# Mutating an antibody Fv against a universal stress protein

The target is a universal stress protein from Candidatus Methanomethylicaceae.

Target sequence: MKLDKENRIVVAVDLSPISELVMEEASMIAKSLNSDVQIISVISVPGLVVTESDVDRNESRGQEESYVALHKKLVDKYFSDSKLLVETKILYGDPVRKIAEYAEKTNSRMIVLGNRGMGRIQSFLLGSTSEGVIRNSKVSVLVVKK

Starting Fv, numbered sequentially along each chain: VH: QVQLVQSGAEVKKPGESVKVSCKASGYTSDFDEIHWVRQAPGQGLEWMGWINLETGFTQYNEKFKGRVTITADKSTSTAYMELSSLRSEDTAVYYCARDYYFYYYWGQGTTVTVSS VL: DIQMTQSPSSLSASVGDRVTITCKASQNIYYSLAWYQQKPGKAPKLLISSARRLQSGVPSRFSGSGSGTDFTLTISSLQPEDFATYFCQQTFSSPLTFGQGTKVEIK

All structures and binding outcomes here were predicted by computer, and none was measured.

## Light-chain p.Ser50Asn

Light-chain p.Ser50Asn, in CDR-L2, was disfavored by the calculation relative to the starting design, which served as the baseline. The serine had rested against target Leu85 and Glu87 and hydrogen-bonded to the glutamate. The mutant could not be placed reliably on the target, so its contacts are unknown. Asparagine can also donate hydrogen bonds, but its larger amide may not fit where a short hydroxyl did. Serine was kept.

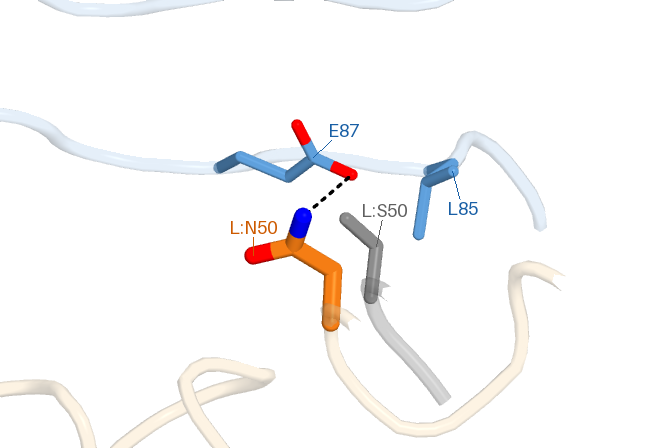
Light-chain p.Ser50Asn beside target Leu85 and Glu87, with the old side chain in gray, the new one in orange and target residues in blue. These views use one predicted model apiece and draw its polar contacts as dashes; the description keeps to bonds found in a majority of the models.

## Light-chain p.Phe92Leu

With light-chain p.Phe92Leu, in CDR-L3, predicted affinity was essentially unchanged. Phenylalanine had only grazed target Val68, and leucine only grazed target Thr88, so one marginal hydrophobic contact replaced another. Elsewhere, heavy-chain Phe31 settled against target Arg97, while heavy-chain Asp30 left target Glu101 and heavy-chain Glu54 lost its salt bridges to target Arg97 and Lys98. These shifts brought no net change, and the baseline stood.

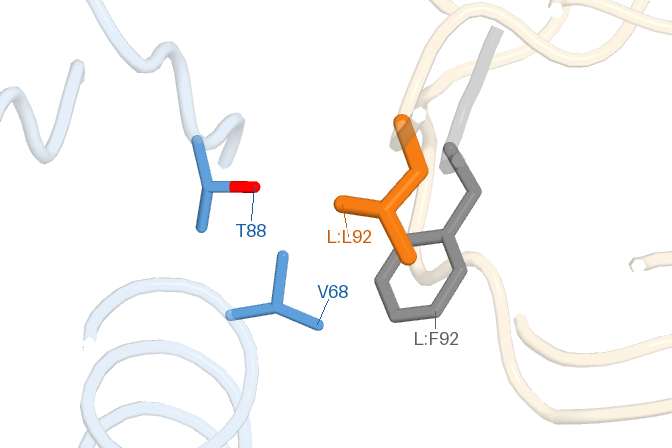
Light-chain p.Phe92Leu with target Val68 and Thr88.

## Heavy-chain p.Thr55Tyr

The calculation was indifferent to heavy-chain p.Thr55Tyr, in CDR-H2. Threonine had lain just within reach of target Val45 and Val49. Tyrosine packed against both valines and target Gly93 and hydrogen-bonded to target Arg97, although heavy-chain Asp30 again lost touch with target Glu101. An aromatic ring with a polar tip suits such a mixed surface, yet the added contacts did not translate into a predicted gain. The mutation was not kept.

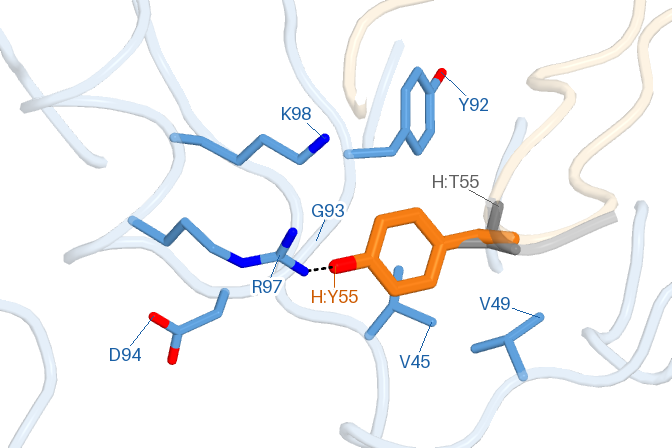
Heavy-chain p.Thr55Tyr among target residues including Val45, Val49, Gly93 and Arg97.

## Heavy-chain p.Tyr100Asp

Predicted affinity was lower for heavy-chain p.Tyr100Asp, in CDR-H3. The tyrosine had hydrogen-bonded to target Lys105, and the mutant gave no dependable binding pose. Aspartate could in principle pair with a lysine, but it is much shorter and lacks the ring, which may have helped to support the loop. Tyrosine stayed.

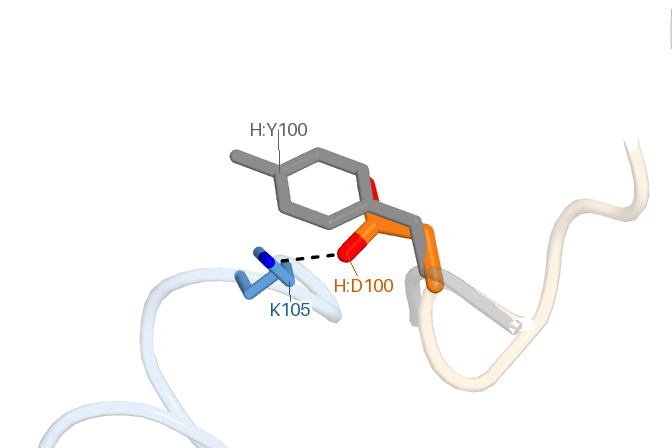
Heavy-chain p.Tyr100Asp near target Lys105.

## Heavy-chain p.Asp30Tyr

Heavy-chain p.Asp30Tyr, in CDR-H1, was expected neither to help nor to hurt. The aspartate had sat against target Glu101, bringing negative charges together. Tyrosine kept the packing without the repulsion, so that repulsion was probably not a limiting factor. The baseline retained aspartate.

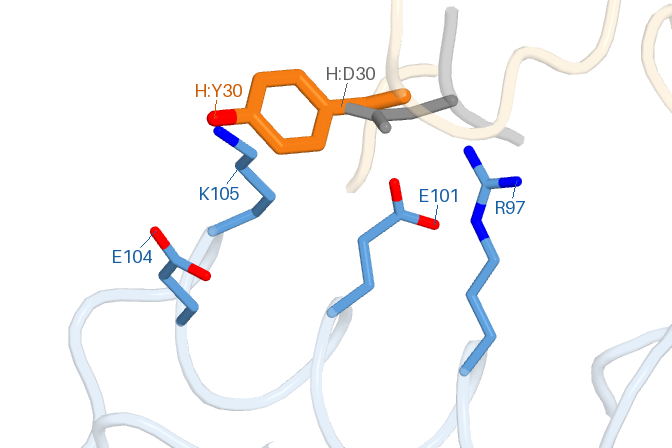
Heavy-chain p.Asp30Tyr with target Arg97, Glu101, Glu104 and Lys105.

## Heavy-chain p.Gln59Asp

For heavy-chain p.Gln59Asp, in CDR-H2, predicted affinity stayed about level. Glutamine had hydrogen-bonded to target Glu64. Aspartate instead formed salt bridges with target Arg57 and Arg61, but also put its charge near Glu64.

Farther away, light-chain Arg52 gained hydrogen bonds to the backbone of target Lys83 and Leu84, and light-chain Arg53 packed against target Leu85. Heavy-chain Glu54 lost its salt bridges, and heavy-chain Asp30 its packing. Gains and losses may have cancelled, and the mutation was dropped.

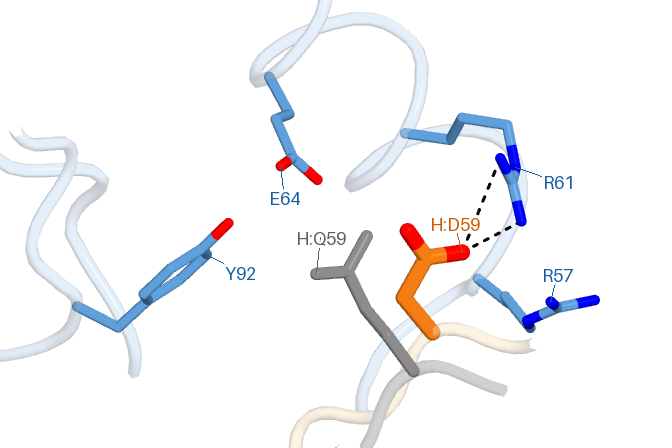
Heavy-chain p.Gln59Asp with target Arg57, Arg61, Glu64 and Tyr92.

## Heavy-chain p.Phe31Trp

Heavy-chain p.Phe31Trp, in CDR-H1, made little difference to predicted affinity. Phenylalanine had brushed target Lys98 and Glu101, and the larger tryptophan found no consistent partner. Light-chain Arg52 gained a hydrogen bond to the backbone of target Lys83, while heavy-chain Asp30 lost its packing. Extra aromatic area presumably offers little unless it meets the target, and the baseline was unchanged.

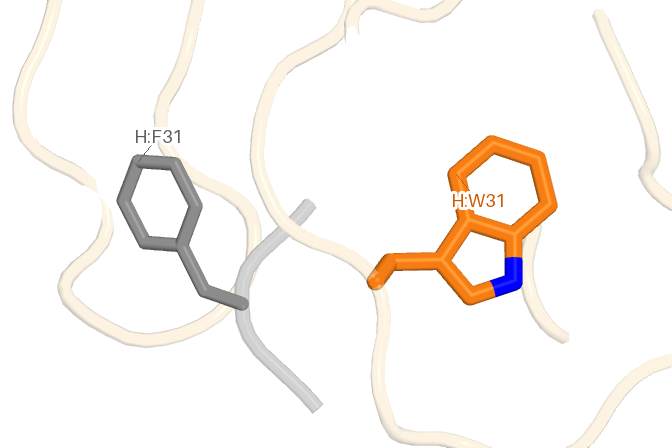
Heavy-chain p.Phe31Trp, with the old binder laid onto the new pose and no target residue near enough to be drawn.

## Heavy-chain p.Glu54Gly + light-chain p.Tyr30Arg

The pair heavy-chain p.Glu54Gly + light-chain p.Tyr30Arg was strongly disfavored by the calculation. In CDR-H2, Glu54 had formed salt bridges with target Arg97 and Lys98. In CDR-L1, Tyr30 had lain along a target helix at Lys72, Val75 and Asp76, hydrogen-bonding to the aspartate.

No trustworthy pose emerged for the mutant. Glycine removes the acidic side chain altogether, and arginine replaces a flat ring with a flexible positive group near target Lys72. Either or both could have been responsible, and neither was kept.

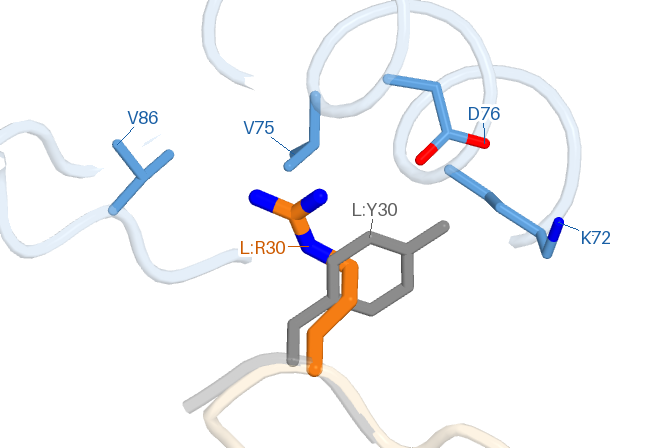
Light-chain p.Tyr30Arg with target Lys72, Val75, Asp76 and Val86, the mutant laid onto the earlier design's pose.

## Heavy-chain p.Phe102Asn + light-chain p.Thr91Tyr

Predicted affinity was much higher with heavy-chain p.Phe102Asn + light-chain p.Thr91Tyr. In CDR-H3, Phe102 had packed against target Arg8, Gln38 and Thr106, whereas the smaller asparagine only skimmed target Tyr102. In CDR-L3, Thr91 had made no lasting contact, whereas tyrosine reached target Glu87 and hydrogen-bonded to it. Meanwhile, heavy-chain Tyr100 lost its hydrogen bond to target Lys105, and light-chain Ser50 stopped packing against Glu87 but still hydrogen-bonded to it.

Tyrosine plausibly supplied the reach that threonine lacked, and asparagine may suit this polar patch better than a bulky hydrophobic ring. Neither mutation was tested alone, so the credit cannot be divided. Both were carried into a new baseline.

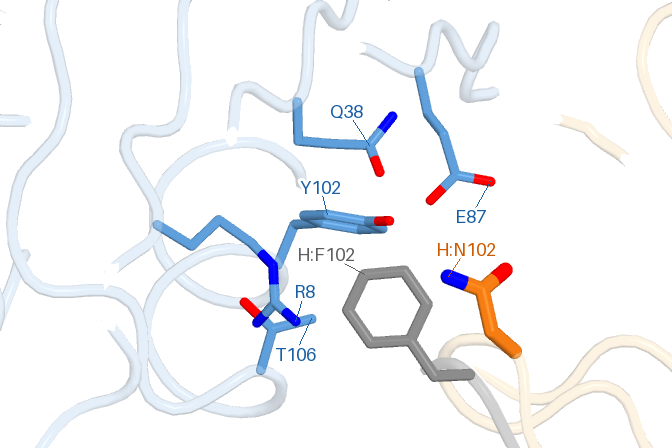
Heavy-chain p.Phe102Asn with target Arg8, Gln38, Glu87, Tyr102 and Thr106.

## Heavy-chain p.Asp30Arg + light-chain p.Arg52Leu

Against this baseline, heavy-chain p.Asp30Arg + light-chain p.Arg52Leu was expected to hurt considerably. Asp30 had packed against target Arg97, close to Glu101. Arg52, in CDR-L2, had hydrogen-bonded to the backbone of target Lys83 and packed against target Leu85.

The mutant's placement was too uncertain to show contacts. Leucine cannot make that side-chain hydrogen bond, and an arginine at heavy-chain position 30 might be repelled by target Arg97 and Lys105. The effects could not be separated, and both mutations were discarded.

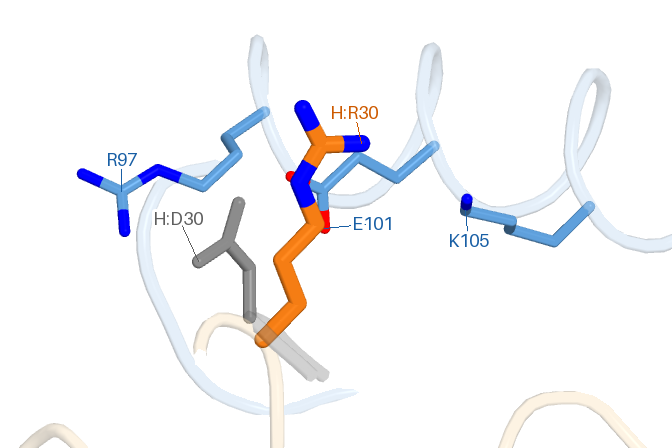
Heavy-chain p.Asp30Arg with target Arg97, Glu101 and Lys105.

## Heavy-chain p.Asp30Glu + p.Glu54Gln

The calculation disfavored heavy-chain p.Asp30Glu + p.Glu54Gln. The longer Glu30 kept the packing against target Arg97 and added a salt bridge to it. The uncharged Gln54, however, made no stable contact where glutamate had paired with target Arg97 and Lys98.

Both mutants that removed this glutamate had lower predicted affinity, suggesting that its charge is useful. The inference is tentative, since each carried a second mutation and other mutants had lost the same salt bridges without a net penalty. The baseline stood.

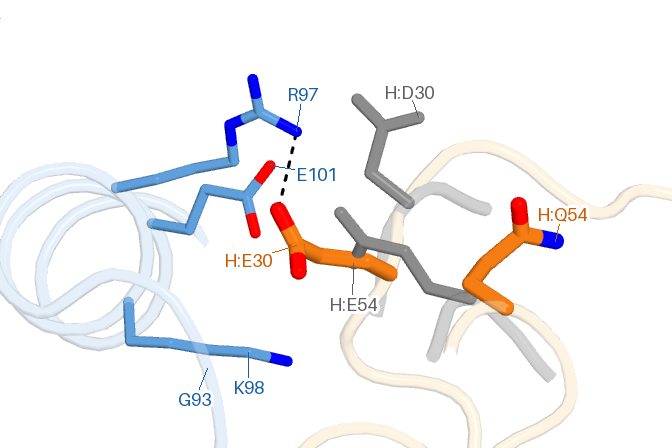
Heavy-chain p.Asp30Glu + p.Glu54Gln with target Gly93, Arg97, Lys98 and Glu101.

## Light-chain p.Ser94Lys

Light-chain p.Ser94Lys, in CDR-L3, was favored by the calculation. Both serine and lysine made only glancing contact with target Glu64, while light-chain Tyr91 now packed against target Glu87 as well as hydrogen-bonding to it. Longer-range attraction between the lysine and Glu64 is possible, but no salt bridge appeared, and the contacts do not fully explain the gain. This mutant became the baseline.

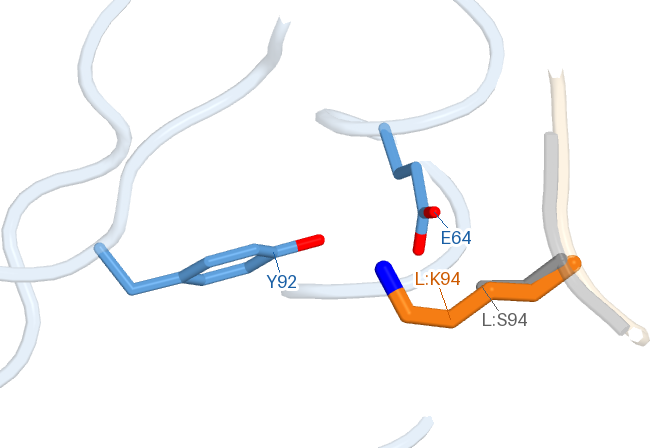
Light-chain p.Ser94Lys with target Glu64 and Tyr92.

## Heavy-chain p.Thr55Val + p.Phe57Leu

Heavy-chain p.Thr55Val + p.Phe57Leu, both in CDR-H2, left predicted affinity about where it was. Threonine had lightly touched the target loop around Val45 and Val49, and valine packed against target Val45 and Tyr92. Leucine preserved phenylalanine's packing against target Ser60 and Tyr92, suggesting that this contact does not require a ring. Heavy-chain Asp32 gained a salt bridge to target Lys98 as heavy-chain Asp30 lost one to target Lys105. Neither mutation was adopted.

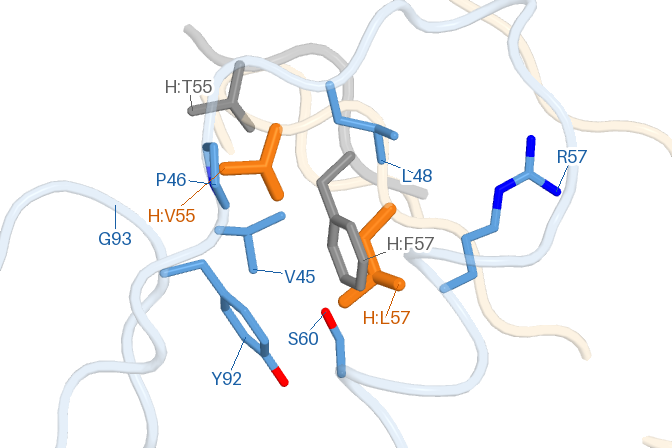
Heavy-chain p.Thr55Val + p.Phe57Leu among target residues including Val45, Ser60 and Tyr92.

## Heavy-chain p.Ser29Glu

The calculation showed no real preference between heavy-chain p.Ser29Glu, in CDR-H1, and the baseline. Serine had no persistent contact, and glutamate only just reached target Glu101. Elsewhere, heavy-chain Asp32 paired with target Lys98, and light-chain Gln27 hydrogen-bonded to target Lys72. The position seemed too peripheral for the added charge to matter, and serine remained.

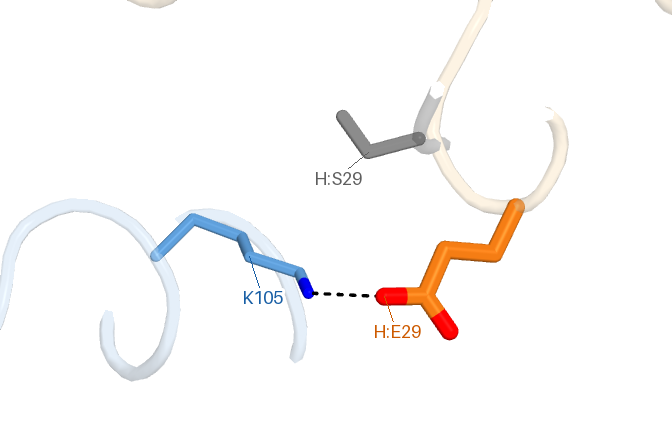
Heavy-chain p.Ser29Glu near target Lys105.

## Light-chain p.Ser50Met

With light-chain p.Ser50Met, in CDR-L2, predicted affinity was much lower. Methionine packed against target Leu85 and Glu87 but could not replace the serine's hydrogen bond to the glutamate. Heavy-chain Tyr101 also lost its packing against target Thr106, although light-chain Gln27 gained a hydrogen bond to target Lys72. Since the polar asparagine had also been disfavored, this position probably needs small size as well as a hydrogen-bond donor. Serine was retained.

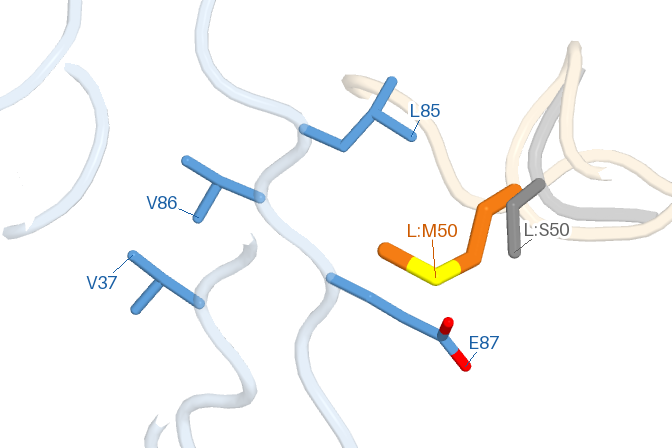
Light-chain p.Ser50Met with target Val37, Leu85, Val86 and Glu87.

## The final design and what this target wants

The best design carried heavy-chain p.Phe102Asn and light-chain p.Thr91Tyr + p.Ser94Lys. Its predicted affinity was much higher than the starting design's, and its interface was modelled with confidence.

Final Fv: VH: QVQLVQSGAEVKKPGESVKVSCKASGYTSDFDEIHWVRQAPGQGLEWMGWINLETGFTQYNEKFKGRVTITADKSTSTAYMELSSLRSEDTAVYYCARDYYNYYYWGQGTTVTVSS VL: DIQMTQSPSSLSASVGDRVTITCKASQNIYYSLAWYQQKPGKAPKLLISSARRLQSGVPSRFSGSGSGTDFTLTISSLQPEDFATYFCQQYFSKPLTFGQGTKVEIK

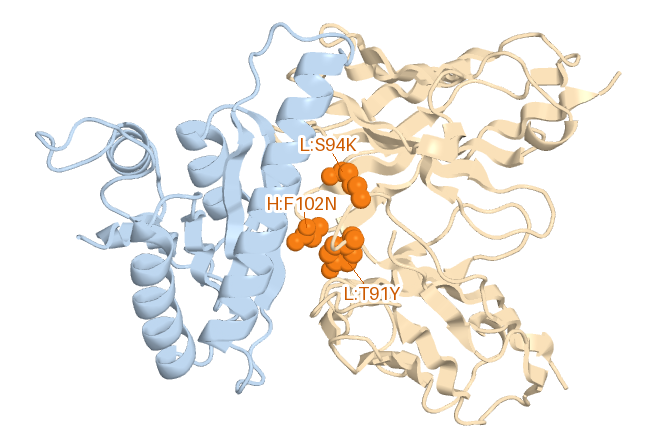
The final complex, with the target in pale blue, the binder in pale orange and the side chains that differ from the start as orange spheres.

The predictions favored well-fitted polar groups along the target strand bearing Glu87 and Lys89. Target Glu87 accepted hydrogen bonds from a small serine at light-chain position 50 and a long tyrosine at light-chain position 91. Heavy-chain Asp99 paired with target Lys89, and in the final model heavy-chain Asn102 hydrogen-bonded to target Gln38, Lys89 and Tyr102. Lysine was also preferred to serine at light-chain position 94, near target Glu64.

Around this center, the favored design kept aromatic packing, with heavy-chain Trp50 and Phe57 on target Tyr92, heavy-chain Tyr101 on target Tyr102, Lys105 and Thr106, and light-chain Tyr30 on the helix at target Lys72. It also kept an acid at heavy-chain position 54 facing target Arg97 and Lys98, and an arginine at light-chain position 52 reaching the backbone of target Lys83. These features were inferred from contacts or combined mutations rather than tested singly.

The predictions argued most directly against enlarging light-chain Ser50 or replacing heavy-chain Tyr100 with aspartate. They also disfavored the combinations that removed heavy-chain Glu54, light-chain Tyr30 or light-chain Arg52. The changes tried at heavy-chain positions 29, 31, 55, 57 and 59 and light-chain position 92 brought no predicted benefit, even when they added contacts.